Biochemist: The target is tail assembly protein: MTKQTTVVRMVHIRQAKMCSSGAREFFARHELDWQDFLKNGIDAEALRKTGDAMALKVVKVAENGR

The starting antibody Fv, numbered sequentially along each heavy (HC) and light (LC) chain, is: VH: QVQLQESGPGLVKPSETLSLTCTVSGGSDSLGYGLRGWIRQPPGKGLEWIGSIRHDGSTYYNPSLKSRVTISVDTSKNQFSLKMNSMTAADTAVYYCARNPGLIWSSSTGSRSRYFAYWGQGTLVTVSS VL: QSALTQPPSVSGAPGQRVAISCTGSSAVNLGRQPVHWYQQLPRTAPKLLIYGISRRPSGVPDRFSGSQSGTSASLVITGLQPEDEADYFCQSGLNDSTPAVFGTGTKVTVL

Computed backbone of the complex, before any changes:
Amino acid sequence: MTKQTTVVRMVHIRQAKMCSSGAREFFARHELDWQDFLKNGIDAEALRKTGDAMALKVVKVAENGR
Amino acid sequence: QVQLQESGPGLVKPSETLSLTCTVSGGSDSLGYGLRGWIRQPPGKGLEWIGSIRHDGSTYYNPSLKSRVTISVDTSKNQFSLKMNSMTAADTAVYYCARNPGLIWSSSTGSRSRYFAYWGQGTLVTVSS
Amino acid sequence: QSALTQPPSVSGAPGQRVAISCTGSSAVNLGRQPVHWYQQLPRTAPKLLIYGISRRPSGVPDRFSGSQSGTSASLVITGLQPEDEADYFCQSGLNDSTPAVFGTGTKVTVL
């Protein structure tokens, strides 16, 4: 069964205190589709799988509101 | 907007090597991240992926073509290239270059994938003596 | 490599609904990979139509929809228009280091 997904969007990036240019560079570095993210968001699991500390922070914000 | 244009000879003799170049222009991303690919289509037939190259130079090839294909990138010219050895009449096709802007995730399949968002116009390559 | 299987042709009258299946095989069993779709008008390059199972790029009408269950995917065109007469290809794979695999192609004829 697919588990319930949390979708990360630009608002969560901002809530985690990241600027948009830093986020765009992160997506480029991890080869993630930036334009698709702007339009559709990205599943928190995709960010978690990067293992990146800033991505995990954003995921925590999106999942918990913190 | 990102534009791709194939260039190279339209006629290749049997047993010779095909050499094609794709020039990327426009947009803010003139050979940045993402995957560059070559796809071919024999007249009246379907699409066949030949291979792809990442920004770091890593290559991935169709296993059925791997022994005779080389894809390379020239970042100073915003170009990537295809060489295919030992051409035969069966290799007559329209050759397309294409670009993927990055991986997408699908929660319903639990996996990630790439698609080709931008395509060149295609160039017909005929293999004939 | 092997292709994903599509019906060779489907047809419908203007305004009708057509569906195109795309199924994997043991040789192209890339697991549960999302499928993408391309439209190819006569004598033109393929154009992205649907990606990530069901996502539409800007400019693609909402009468085009995609779905996927198991190893089978479907492209549905509702409200069929004469300009939809084209070849349609599915594609899967192309994650990390895996090969891209295209479907065999389906010709849509508008009656």

Structural biologist: All structures and binding effects discussed here are predicted, not measured.

Biochemist: What do HC P101E and S107G do? P101 rests against target D33; S107 grazes target T2, T5 and D43.

Structural biologist: Predicted affinity falls, so the starting design remains the parent. HC E101 only brushes target L32 and D33, and G107 skims target D43. Placing one carboxylate beside another may be costly.

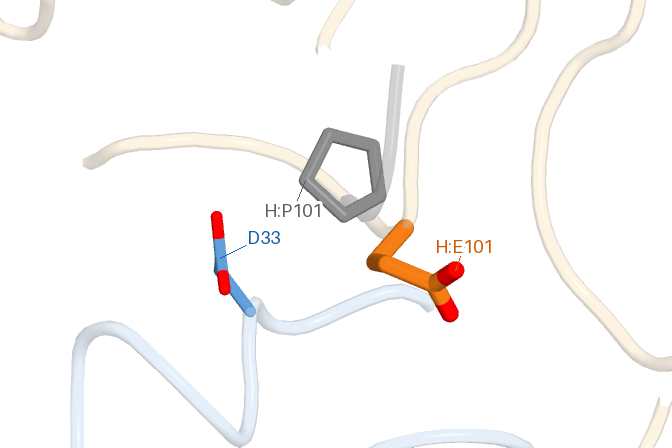
HC P101E beside target D33, with the old side chain gray, the new orange and target residues blue. Each close-up shows one of several predicted models, with close polar atoms joined by dashes; the text follows the consensus of the predictions, so the two can differ.

Biochemist: And HC G102K, L103F, W105L and S108G? The glycines lightly touch the target, L103 makes backbone hydrogen bonds with target E31 and D33, and W105 lies against target D43, E45, A46 and K49.

Structural biologist: The calculation strongly disfavors this variant. No reliable pose emerges, so contacts cannot explain why.

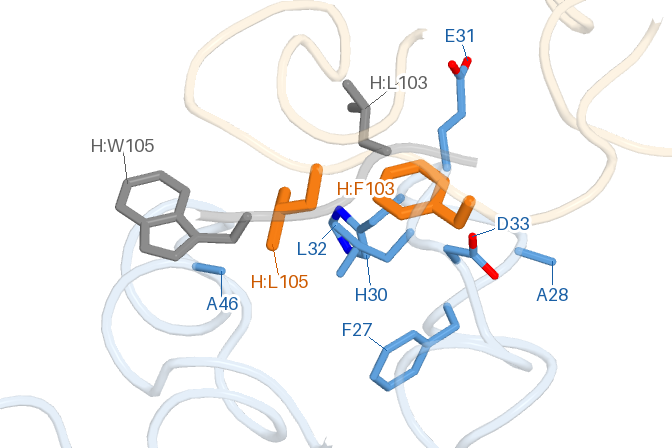
HC W105L and L103F on the parent's pose, near target E31, D33 and A46.

Biochemist: What about HC P101V and S107I, at the positions touching target D33 and D43?

Structural biologist: Predicted affinity drops. The binder's placement is uncertain, leaving the cause open.

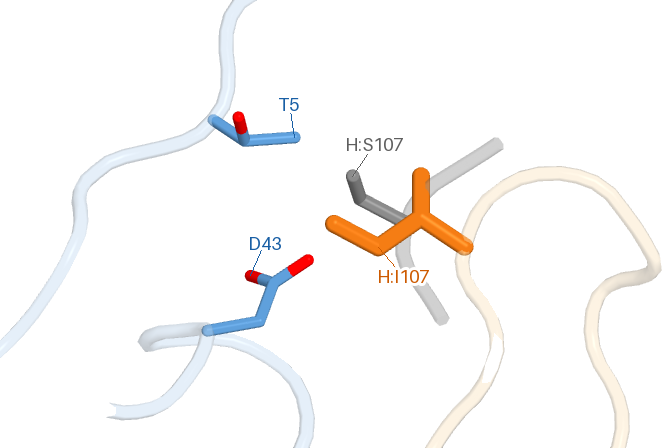
HC S107I with target T5 and D43.

Biochemist: How do HC H55Y and L103F fare? H55 contacts target E31, and L103 pairs with the backbone there.

Structural biologist: Predicted affinity rises, making this the parent. Both new rings lie against target E31, and the backbone bonds persist. Extra packing may help, though neither mutation is isolated.

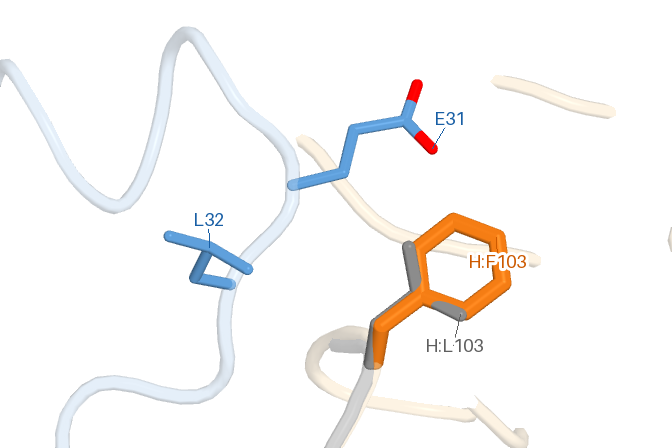
HC L103F with target E31 and L32.

Biochemist: Next come HC Y33E and S107T. Y33 rests on target A28, and S107 now hydrogen-bonds to target D43.

Structural biologist: Predicted affinity is essentially unchanged, and the parent stays. HC E33 merely grazes target R24, while T107 keeps the bond and packs against target T5. Loss and gain may cancel.

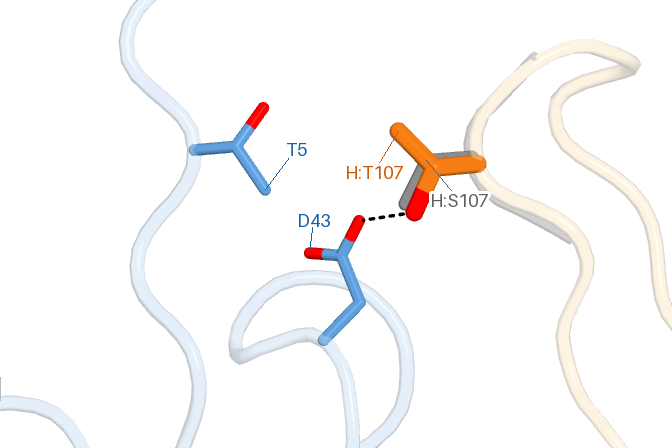
HC S107T with target T5 and D43.

Biochemist: And HC Y115W with LC Y51F? The first tyrosine hydrogen-bonds to target D33, the second, a framework residue, to target D36 and N40.

Structural biologist: Predicted affinity falls sharply. Neither replacement holds a contact, and the pose shifts: HC Y33 reaches target E25 and R29, but HC F103 loses its backbone bonds and HC Y55 its packing. Both mutations remove hydroxyls that probably help anchor the binder.

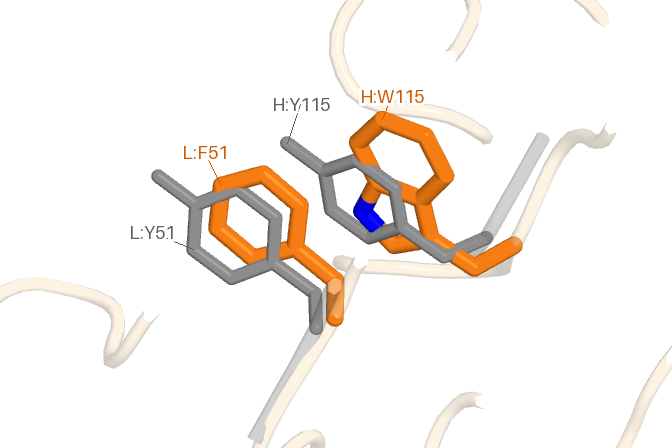
LC Y51F and HC Y115W, with the parent laid onto the new pose.

Biochemist: What of HC Y33R, R54H, G102K and Y115F? Y33 meets target A28, R54 salt-bridges target E31, G102 skims the target's E31–D33 loop, and Y115 bonds to target D33.

Structural biologist: They are heavily disfavored, with no dependable pose. Weakened polar anchors or crowding at the glycine could be responsible.

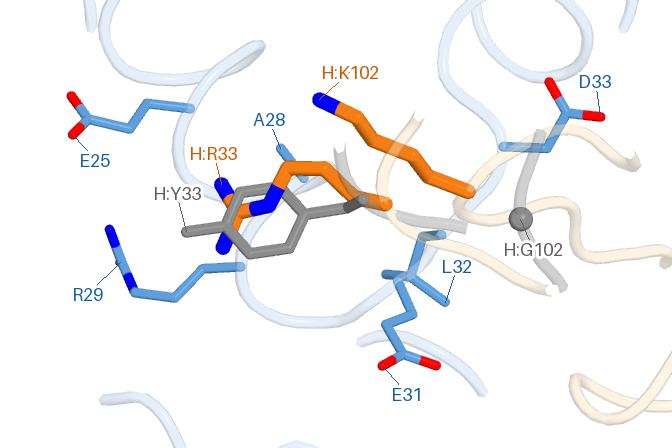
HC Y33R and G102K on the parent's pose, near target A28, E31 and D33.

Biochemist: How about HC F103L and R112Y with LC D96G and S97N? Only HC F103 has steady contacts, with target E31 and D33.

Structural biologist: The calculation favors this variant, which becomes the parent. HC L103 keeps those contacts, so a ring seems unnecessary there. HC Y112 settles against target L32, A46 and K49 and hydrogen-bonds to the A46 backbone. Neither LC residue engages. Tyrosine's flat surface and hydroxyl plausibly explain the gain, although its effect is not isolated.

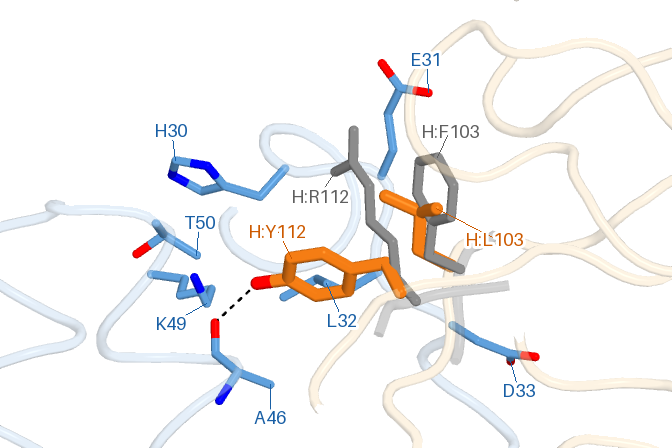
HC F103L and R112Y with target E31, L32, A46 and K49.

Biochemist: Then HC G102N, I104K and Y112N with LC R56N? G102 borders the target loop, I104 covers target D33 and D36, Y112 has its new contacts, and R56 makes a backbone hydrogen bond with target K39.

Structural biologist: Predicted affinity falls steeply, and the pose is unresolved. Losing two packing side chains may contribute.

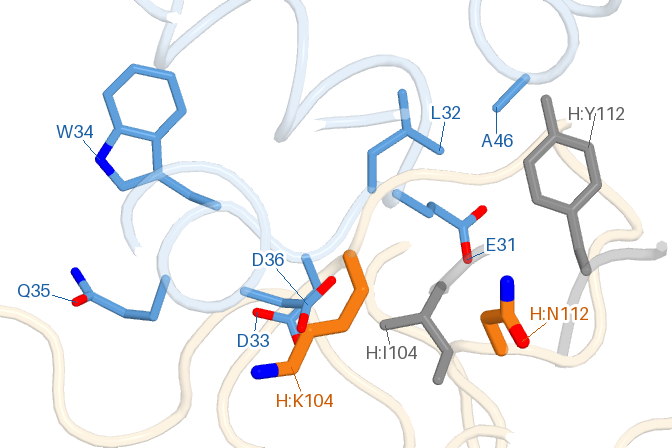
HC Y112N and I104K on the parent's pose, near target D33, D36 and A46.

Biochemist: And HC Y33H, R54K, Y55I and Y112N? Y33 touches target A28, R54 and Y55 engage target E31, and Y112 spans target L32, A46 and K49.

Structural biologist: This variant is strongly disfavored. In a shifted pose, HC K54 keeps the salt bridge and HC H33 bonds to the target L32 backbone, but HC I55 and N112 lose contact. The missing aromatic packing probably outweighs the new bond.

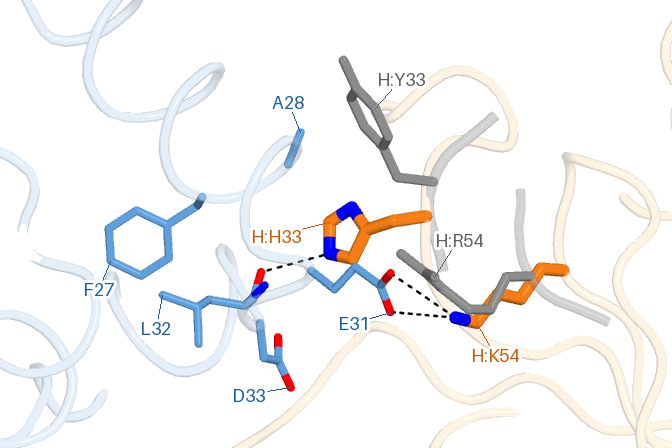
HC Y33H and R54K with target A28, E31 and L32.

Biochemist: What happens with HC R54D, L103E, S107Y and Y112W? R54 and L103 hold target E31, while S107 and Y112 bond to target D43 and A46, respectively.

Structural biologist: Predicted affinity plunges. Without a trustworthy pose, repulsion between the new acids and target E31 and D33 is only a guess.

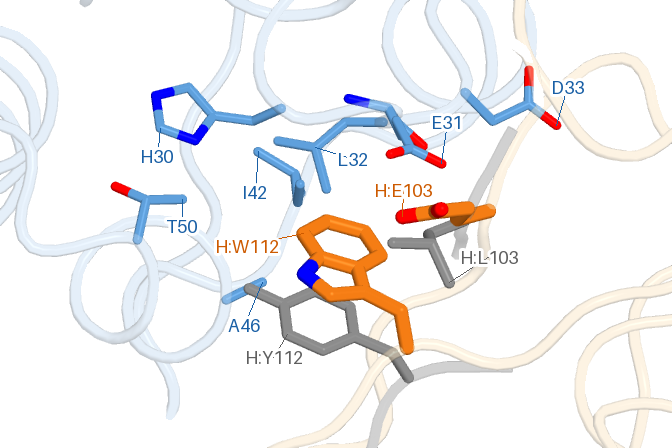
HC Y112W and L103E on the parent's pose, near target E31, D33 and A46.

Biochemist: Consider HC Y33F, R54K, Y112D and Y115R, whose original partners include target A28, E31, A46 and D33, respectively.

Structural biologist: The calculation heavily disfavors them and cannot place the binder reliably. Removing two hydrogen-bonding tyrosines is a plausible cause.

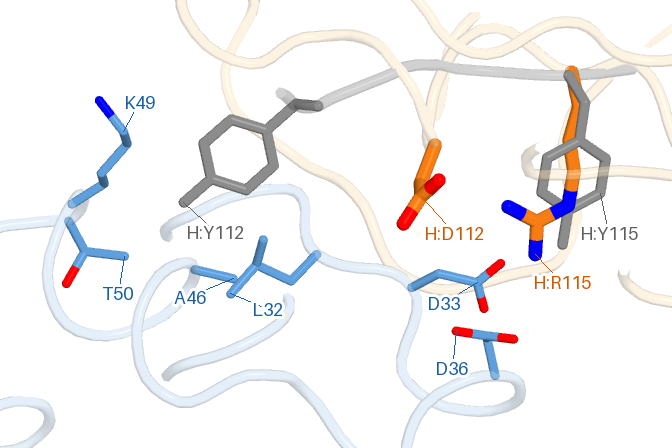
HC Y112D and Y115R on the parent's pose, near target L32, D33 and A46.

Biochemist: And HC Y33F with G110P? Y33 leans on target A28; G110 has no lasting contact.

Structural biologist: Predicted affinity falls greatly, with no clear pose. Proline might restrict the shape of CDR-H3, but the lost hydroxyl could also matter.

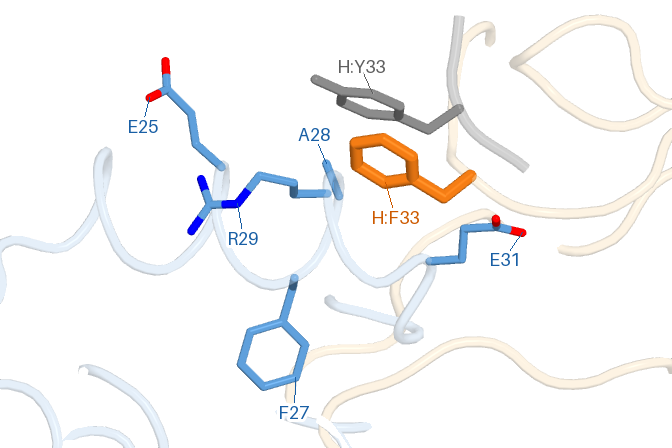
HC Y33F on the parent's pose, near target E25, A28 and R29.

Biochemist: What about HC P101K and L103N? P101 sits against target D33, and L103 pairs with the backbone of target E31 and D33.

Structural biologist: They are strongly disfavored. HC K101 contacts target D33 and Q35, and HC N103 keeps the pairing and adds a bond to the target E31 backbone. However, HC I104, S107 and R114 lose their respective interactions with target D33, D43 and E31, which probably costs more.

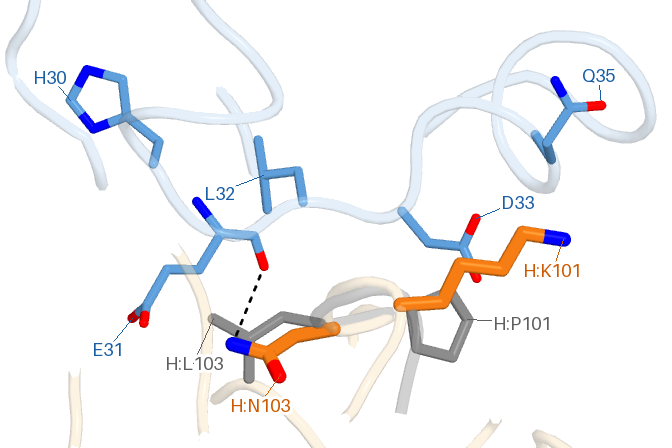
HC L103N and P101K with target E31, D33 and Q35.

Biochemist: How do HC Y33R and W105Y fare? Y33 contacts target A28, and W105 covers target D43, E45, A46 and K49.

Structural biologist: Predicted affinity rises, and this becomes the parent. Both replacements keep those partners. HC G110 gains a backbone hydrogen bond with target K49, while HC S107 loses its bond to target D43. The smaller ring may let CDR-H3 settle differently, but either mutation could be responsible.

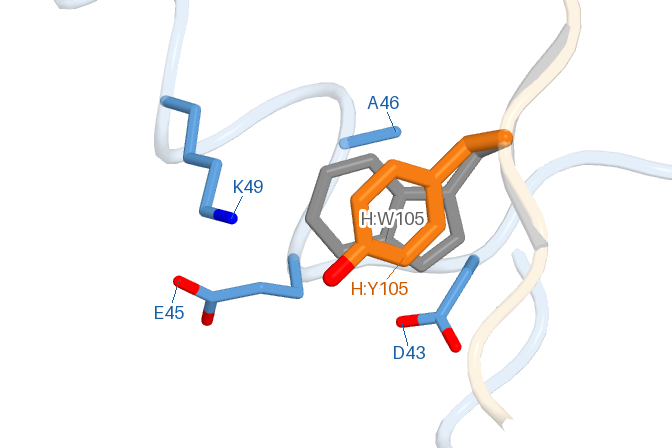
HC W105Y with target D43, E45, A46 and K49.

Biochemist: And HC D29E, L103V and Y105H with LC Y51N? D29 has no stable contact, L103 grips target E31–D33, Y105 covers the patch around target A46, and Y51 bonds to target D36 and N40.

Structural biologist: Predicted affinity falls far below the parent's. No convincing pose appears; smaller side chains at three contact positions may leave gaps.

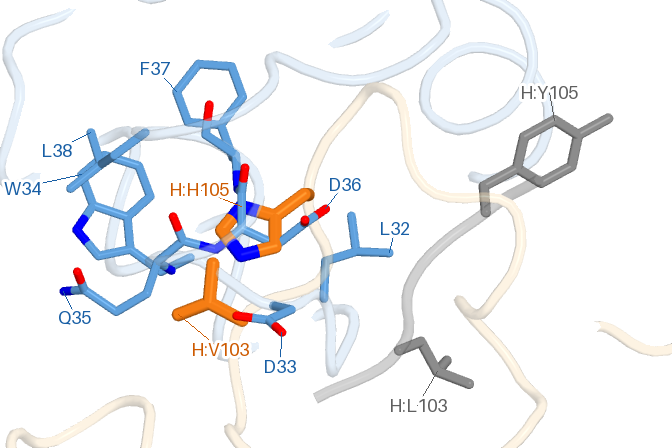
HC L103V and Y105H on the parent's pose, near target L32, D33 and D36.

Biochemist: Which design comes out best?

Structural biologist: The one carrying HC Y33R, H55Y, W105Y and R112Y with LC D96G and S97N. Its predicted affinity is far above the start's, and its interface is confidently modelled: VH: QVQLQESGPGLVKPSETLSLTCTVSGGSDSLGRGLRGWIRQPPGKGLEWIGSIRYDGSTYYNPSLKSRVTISVDTSKNQFSLKMNSMTAADTAVYYCARNPGLIYSSSTGSYSRYFAYWGQGTLVTVSS VL: QSALTQPPSVSGAPGQRVAISCTGSSAVNLGRQPVHWYQQLPRTAPKLLIYGISRRPSGVPDRFSGSQSGTSASLVITGLQPEDEADYFCQSGLNGNTPAVFGTGTKVTVL

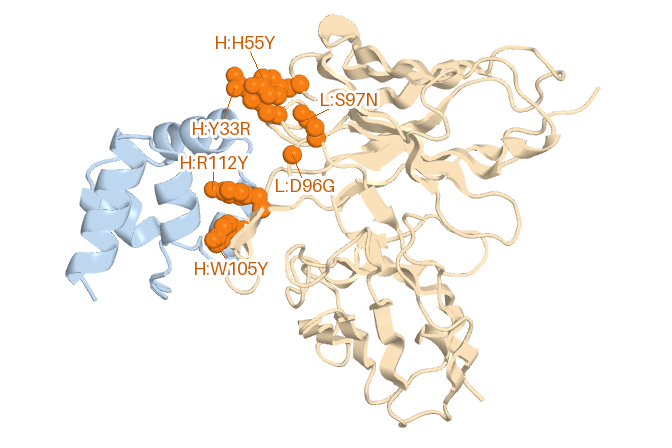
The final complex, target pale blue and binder pale orange, with changed side chains as orange spheres.

Biochemist: So what does this target want from a binder?

Structural biologist: The predictions favor backbone pairing between HC 103, as leucine or phenylalanine, and the target's E31–D33 loop, flanked by HC P101, G102 and I104. They favor positive charges and hydroxyls around the target's acids: HC R54 and R114 at target E31, HC Y115 at target D33, and LC Y51 and R55 at target D36. Tyrosines suit the packing sites, with HC Y55 against target E31 and HC Y105 and Y112 around target A46.

They disfavor variants that remove those tyrosine anchors, enlarge HC G102, put proline at HC 110, or place charges at HC 101, 103 or 104. Since these mutations always come in combinations, each individual warning is an inference.